# Side-chain requirements for a minibinder against a DUF5655 domain-containing protein

The site on this DUF5655 domain-containing protein posed a problem of mixed chemistry. Its strands and helix presented aliphatic and aromatic side chains alongside acids, amides and lysines. A binder had to cover the nonpolar surface without stripping water from polar groups and leaving them unpaired.

Target sequence: MAKAQLIYYFKDYLNDEHYVLEQKIYKVEDLDKFPDGIKYSLILFDRKSKNKVLMDNHHPKSHHVHVGDKEFEYHFTNEPKLMQDFKKFVYQYMGVKL

Starting minibinder, 86 residues: NSKIFFALFYAIGNGYDIDEAVKKLRERGASEDEIIKAVERVGEFLKALLTKRRRKKKIEYLKKAKEKSENKDIIERIIKILEKED

Modelled complex:
Amino acid sequence: MAKAQLIYYFKDYLNDEHYVLEQKIYKVEDLDKFPDGIKYSLILFDRKSKNKVLMDNHHPKSHHVHVGDKEFEYHFTNEPKLMQDFKKFVYQYMGVKL
Amino acid sequence: NSKIFFALFYAIGNGYDIDEAVKKLRERGASEDEIIKAVERVGEFLKALLTKRRRKKKIEYLKKAKEKSENKDIIERIIKILEKED
């Protein structure tokens, strides 16, 4: 209870199992570590190339986006924008339209 | 209020009983205005979260849930948001 409660989970295989989409969203009560009250993990993984787009906000790094082997800070504003940006990164870097 | 948002998102997003979720929020003192605002925020979040195909399936589910619901107005608000073009 002190860490995270999973409130949404979705996993699917796309394009004849070429891609794995996984979305996890947690409610978090520890606002010192998670000021936005949310913990998430959003990934599209290419099983052939091993390339990926991953967005998460684990402590202590906070909000980040991973594109392949590179990692960038992500400026979180709100939940809908987060999901819109995930779709944009996926399209931009992997050519997949979600 | 983030607690109201998460309760509604949990129920609506996972296809659980919306009427029960709303009932519990009202018992805990949530106002109708707070519930409506949270419902609209959940709708926008789901619109962005769901792929186009999943959004259509969620709309179909919500239309069926609305038929049996004591909270038809709340469910209709979500449907309207999901149906809007980006």

All structures and effects on binding were computed rather than measured. The binder faced the target mainly through helices 1 and 3 and the beginning of helix 4. Each design was made from the best one so far, called the parent sequence, and compared with it.

1. The first design replaced F with W at position 6 and G with E at position 13, both in helix 1. F6 had rested on target I7 and K27, while G13 had grazed target Y8. In this binder, the pair was predicted to reduce binding. No reliable bound arrangement emerged, and either the larger ring or the new charge could have been responsible.

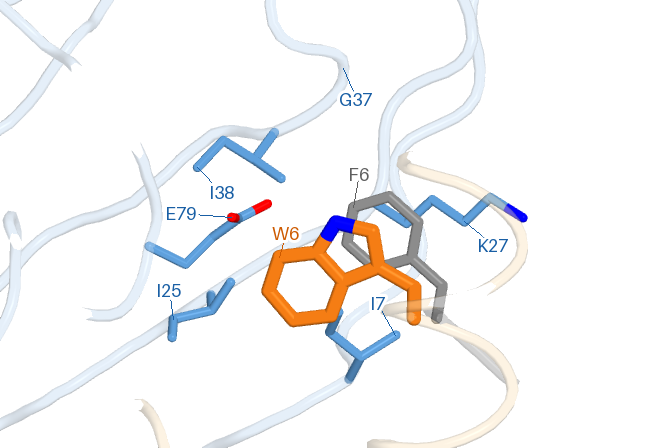
F to W at position 6 near target I7 and K27, with the old side chain gray, the new one orange and target residues blue. These views use one predicted model apiece and draw its polar contacts as dashes; a bond that most other predictions lack is treated as absent in the text.

2. In helix 3, F to E at position 45 replaced a ring lying against target I25, E79, P80 and M83. The variant's affinity was estimated to be far lower than that of the parent sequence. It could not be placed with confidence, probably because a carboxylate suited neither the nonpolar patch nor the neighbouring acid.

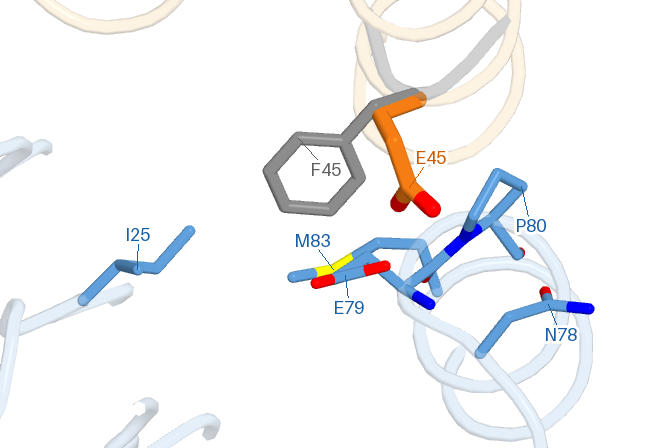
F to E at position 45, overlaid on the parent's pose, with target I25, E79, P80 and M83.

3. This design combined E to H at position 44 with F to I at position 45. E44 had only brushed target P80, whereas F45 had covered the patch around target I25 and M83. Predicted binding was worse than that of the parent sequence, with no dependable pose. Isoleucine may have lacked the ring's reach, although the histidine's effect was not separated.

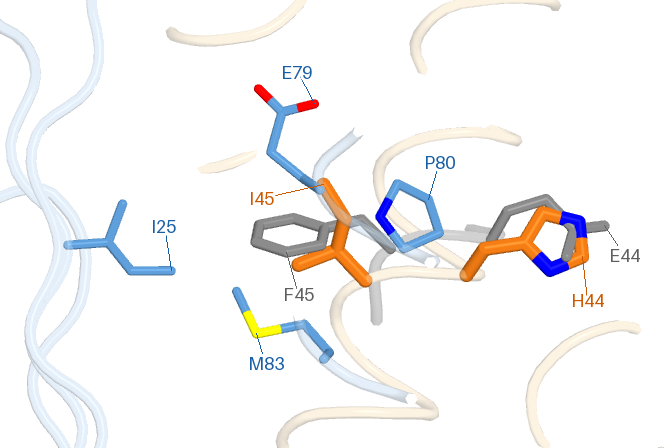
E to H at position 44 and F to I at position 45, with target I25, P80 and M83.

4. Two helix 1 rings changed, F to I at position 6 and F to Y at position 9. Both had touched target I7, with F6 also meeting target K27 and F9 meeting target Y8 and I25. With these replacements, the binder was expected to bind less tightly. Its placement was uncertain; burial of an unpaired hydroxyl at position 9 was one possible cost.

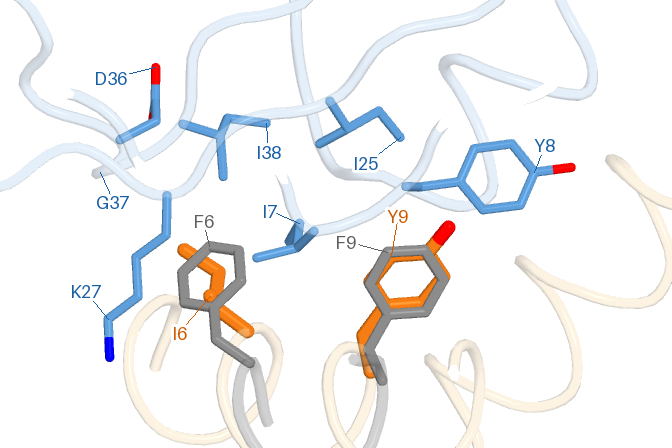
F to I at position 6 and F to Y at position 9, with target I7, Y8, I25 and K27.

5. R to G at position 54 removed a helix 4 side chain that had hydrogen-bonded to target Y8 and leaned on target F10. Predicted affinity was compromised, and no well-defined complex resulted. Glycine could supply neither side-chain interaction and may also have weakened the helix.

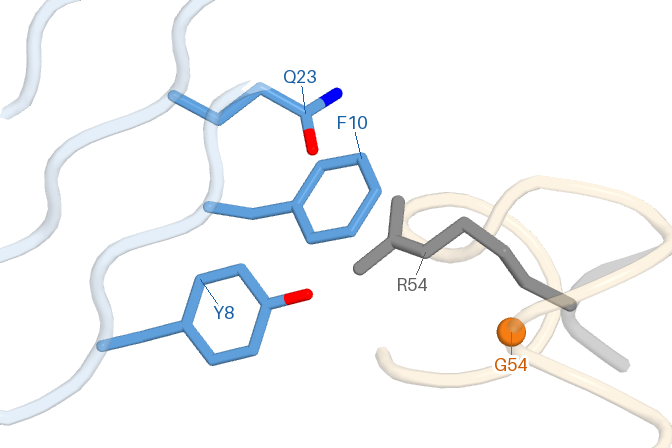
R to G at position 54, with target Y8, F10 and Q23.

6. A to M at position 48 lengthened a helix 3 residue that had sat against target P80 and M83, its backbone hydrogen-bonded to target K87. With methionine present, the binder's hold was predicted to loosen. No contacts could be assigned reliably, but a long nonpolar chain may have fitted poorly where the patch met the target's polar Q84 and K87.

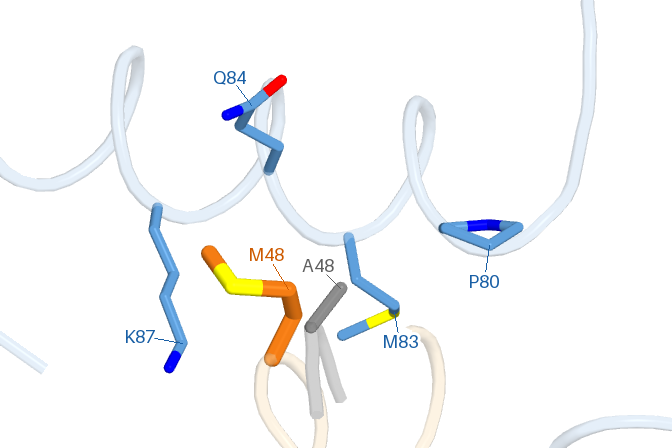
A to M at position 48, with target P80, M83, Q84 and K87.

7. F to Y at position 9 was paired with R to F at position 54. F9 had contacted target I7, Y8 and I25, and R54 had engaged target Y8 and F10. Together the replacements were predicted to reduce binding sharply, leaving the pose unresolved. Adding a hydroxyl to a nonpolar contact while removing a hydrogen-bond donor plausibly mismatched both places.

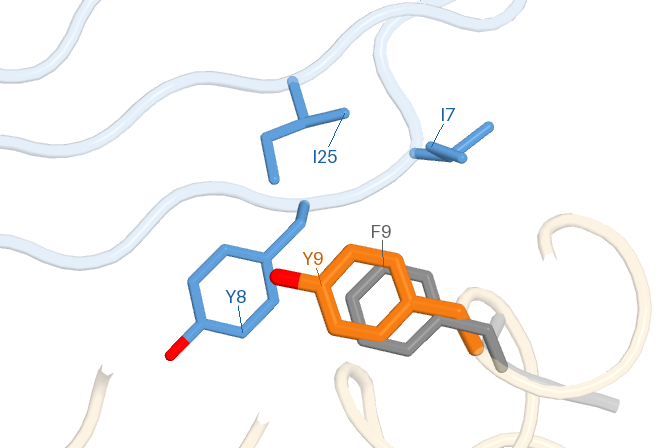
F to Y at position 9, with target I7, Y8 and I25.

8. K to P at position 47 altered a helix 3 residue in only marginal contact with target K87. The variant's affinity was estimated to be lower than that of the parent sequence. No trustworthy pose was obtained. Proline lacks a backbone amide hydrogen and probably disturbed the helix carrying binder F45, A48 and L49.

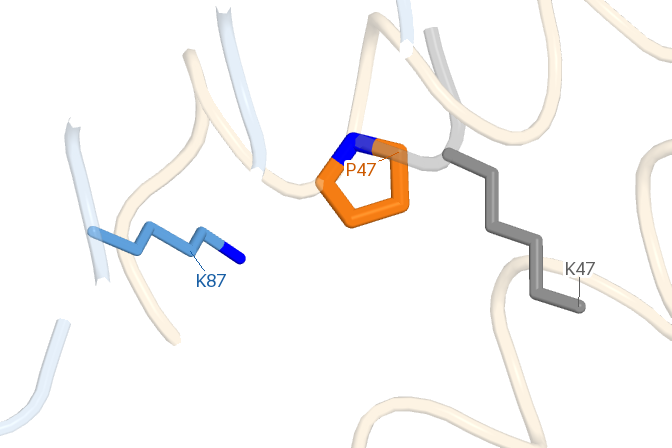
K to P at position 47, with target K87.

9. The next replacements were N to F at position 14 and R to W at position 54. N14 had hydrogen-bonded to the backbone of target I7, and R54 to target Y8. Modelled binding was worse than that of the parent sequence, and the complex was poorly defined. Aromatic bulk apparently failed to substitute for polar contacts at one or both positions.

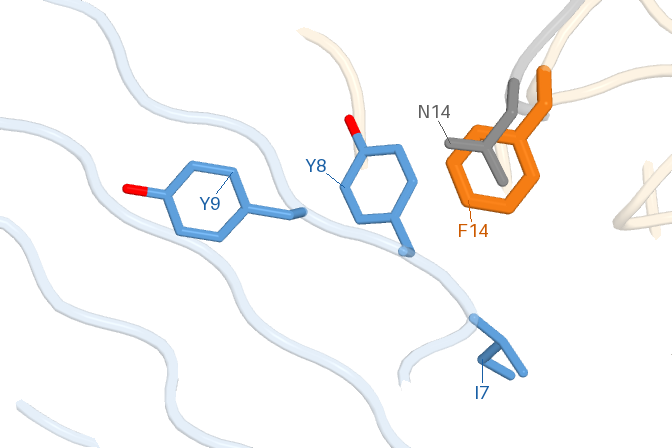
N to F at position 14, with target I7, Y8 and Y9.

10. R to Y at position 41 replaced a helix 3 residue that had formed a salt bridge with target E79. With tyrosine, the binder was expected to bind much more tightly. Y41 hydrogen-bonded to both the side chain and backbone of target E79 and lay against E79 and P80, although binder F5 lost its contact with E79. Ring packing combined with hydrogen bonding probably outweighed the ion pair. This design became the parent sequence.

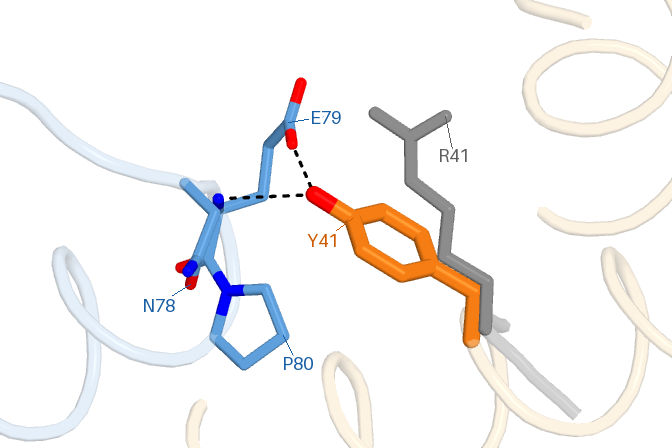
R to Y at position 41, with target N78, E79 and P80.

11. L to F at position 49 enlarged the last residue of helix 3, which had nestled against target Y8, Q23 and M83 and made a backbone hydrogen bond to Q23. Predicted affinity was severely compromised. No credible pose remained, suggesting that the rigid ring did not fit the space leucine had occupied.

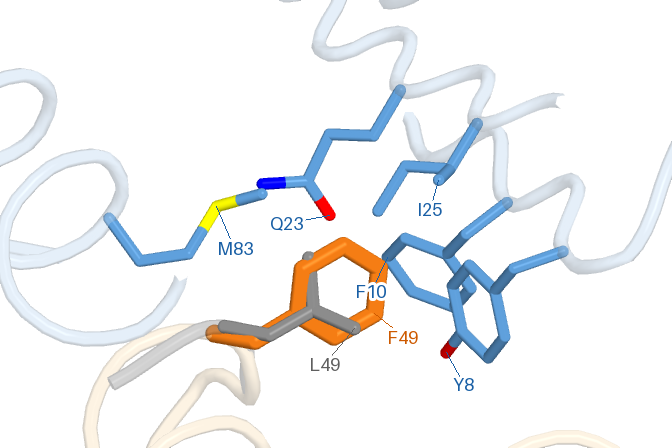
L to F at position 49, with target Y8, Q23, I25 and M83.

12. F to H at position 9 accompanied A to F at position 48. F9 had covered target I7, Y8 and I25, and A48 had abutted target P80 and M83. With both present, the binder's hold was predicted to loosen greatly. The pose was indeterminate; a more polar ring on the target's strands, crowding against its helix, or both could have contributed.

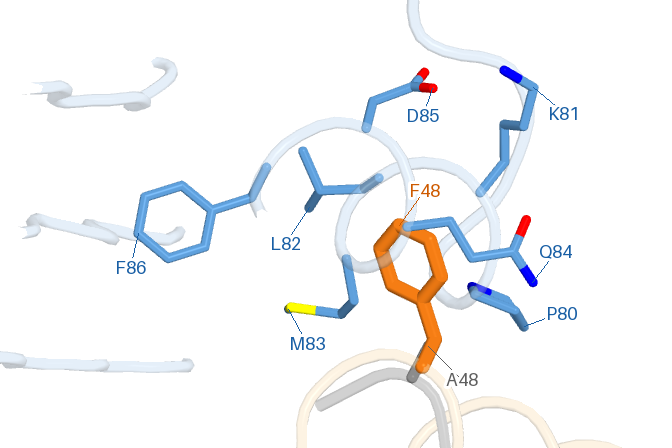
A to F at position 48, overlaid on the parent's pose, with target P80, M83 and Q84.

13. Helix 3 received K to E at position 47 and A to E at position 48. K47 had skimmed target K87, and A48 had contacted target P80, M83 and K87. In this binder, the pair was predicted to leave binding essentially unchanged, and it was not kept. E47 made no lasting contact, while E48 retained alanine's partners and added a hydrogen bond to target Q84 and a salt bridge to K87. These gains may have been offset as binder E44, L50 and T51 lost contacts.

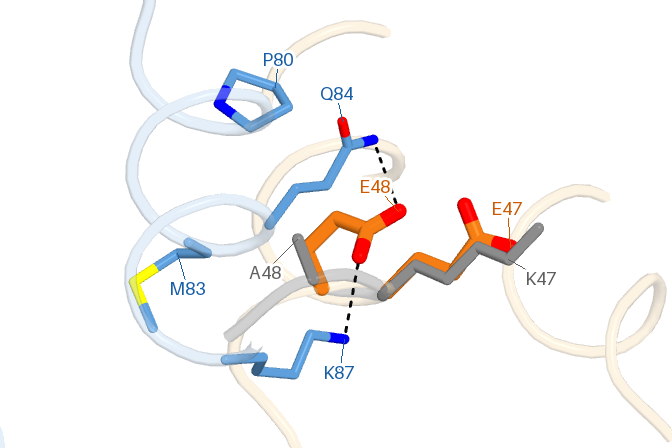
K to E at position 47 and A to E at position 48, with target P80, M83, Q84 and K87.

14. K to H at position 52 changed a helix 4 residue whose positive charge had lain near target K97. The variant's affinity was estimated to be close to that of the parent sequence, which was retained. H52 made only glancing contact with target L98. Any repulsion between the lysines had probably been weak.

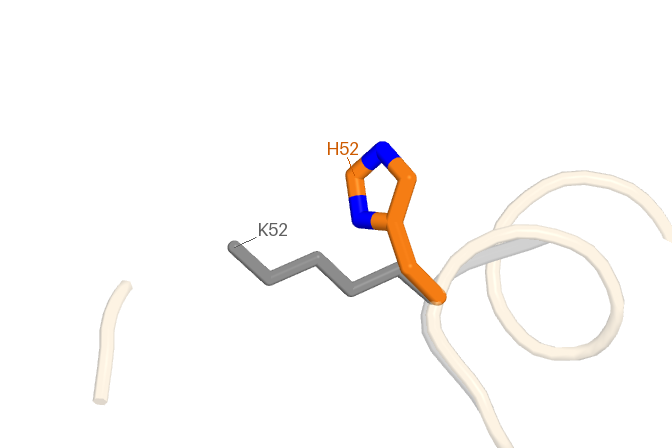
K to H at position 52, with no target residue near enough to draw.

15. S to R at position 2, in the N-terminal loop, was combined with G to A at position 13. S2 had lacked a consistent partner, and G13 had scarcely reached target Y8. Predicted binding was far better than that of the parent sequence, and both replacements were carried forward. R2 hydrogen-bonded to the backbone of target D36 and formed a salt bridge with target E79, while A13 settled against target Y8. Binder F5 regained target E79, and Y41 reached target N78. The new polar contacts, alanine's packing or its helix preference could each have helped.

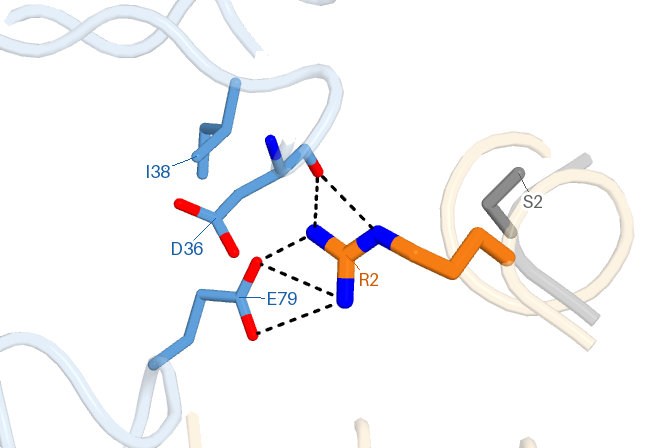
S to R at position 2, with target D36, I38 and E79.

16. L to A at position 49 shortened a residue that had touched target Y8, I25 and M83 and bonded through its backbone to target Q23. With alanine, the binder was expected to bind much less tightly. A49 still met Y8 and M83 but lost I25 and the hydrogen bond. The site was probably underfilled, despite new contacts from binder F6 to target I38 and binder F45 to target Y8.

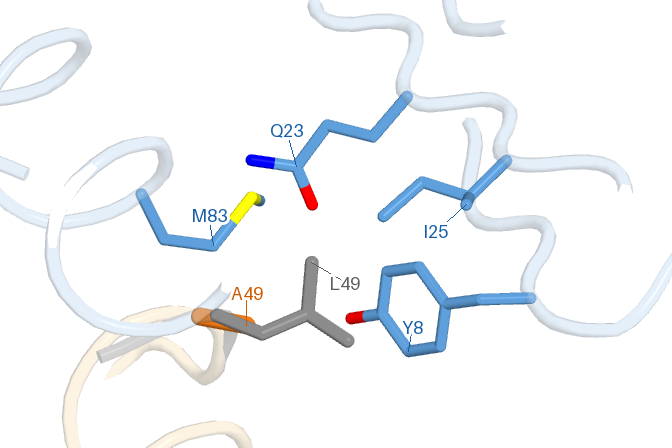
L to A at position 49, with target Y8, Q23, I25 and M83.

17. F to M at position 6 came with E to D at position 44. F6 had lain on target I7 and K27, and E44 on target P80. Predicted affinity was about the same, and the parent sequence stood. M6 kept K27 and exchanged I7 for target I38, D44 kept P80, and binder L49 lost target I25. Flexible methionine seemed an adequate substitute for the ring.

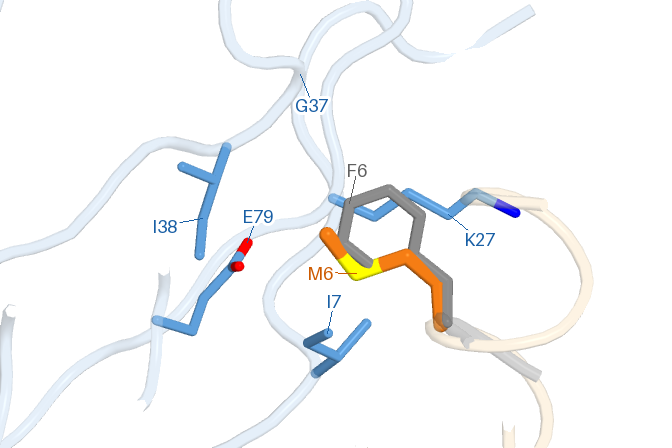
F to M at position 6, with target I7, K27 and I38.

18. Y to V at position 41 and F to K at position 45 removed two helix 3 rings. Y41 had engaged target N78, E79 and P80, and F45 had spanned target I25, E79, P80 and M83. With both replacements present, the binder's hold was predicted to loosen markedly. No convincing complex was found, perhaps because valine lacked the hydroxyl and lysine brought charge onto nonpolar surface.

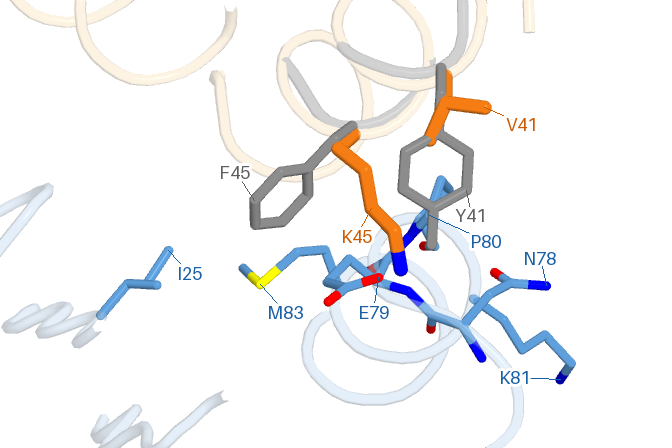
Y to V at position 41 and F to K at position 45, overlaid on the parent's pose, with target I25, E79, P80 and M83.

19. R to N at position 2 was paired with I to V at position 12. R2 had bonded to target D36 and E79, whereas I12, in helix 1, had made no persistent target contact. In this binder, the pair was predicted to boost binding, and both were kept. Neither new residue engaged the target steadily, and binder F45 lost target P80. Binder N1, however, now touched target K27 and hydrogen-bonded to target V28 and E29. The N terminus may have rearranged favourably, but the contacts did not reveal which replacement mattered.

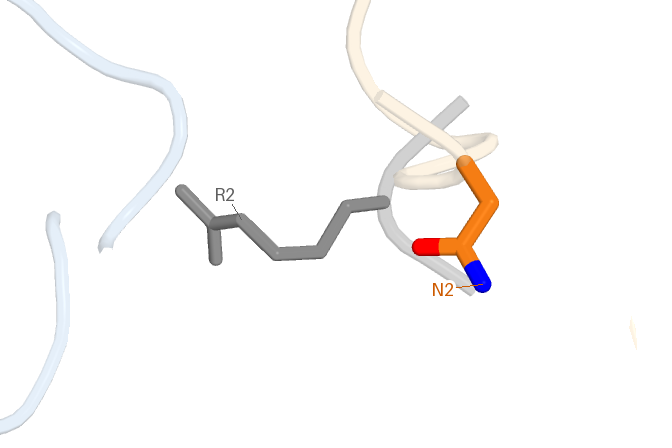
R to N at position 2, with the earlier binder overlaid on the new pose and no target residue near enough to draw.

Design 19 was the best overall and was predicted to bind far better than the starting binder. It differed by S to N at position 2, I to V at position 12, G to A at position 13 and R to Y at position 41.

Final sequence: NNKIFFALFYAVANGYDIDEAVKKLRERGASEDEIIKAVEYVGEFLKALLTKRRRKKKIEYLKKAKEKSENKDIIERIIKILEKED

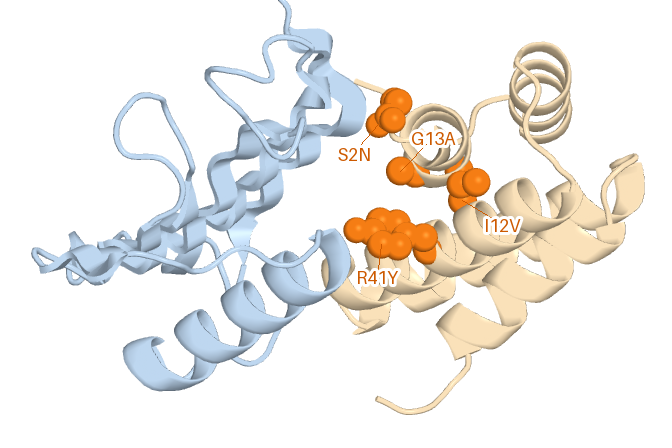
The final complex, with the target pale blue, the binder pale orange and side chains that differ from the start as orange spheres.

The predictions favoured a closely fitted nonpolar centre, with binder F9 on target I7 and Y8, and binder F45 and L49 on target I25 and M83. Position 49 preferred leucine to both a larger and a smaller residue, while the case for F9 rested on paired replacements. Around this centre they favoured side chains that both packed and hydrogen-bonded, namely binder Y41 at target E79 and binder R54 at target Y8 and F10. The best model also placed binder A13 on target Y8, binder N14 at the backbone of target I7, and the binder's polar N1 and K3 against target loops, with K3 taking over the former partners of R2.

Binder positions 6, 44 and 52 appeared to tolerate methionine, aspartate and histidine, respectively. Position 48 suited alanine, although a glutamate with polar partners was accommodated in a paired design. The predictions argued against charge at position 45, nonpolar bulk at position 48, added polarity at position 9, proline within helix 3 and loss of arginine at position 54.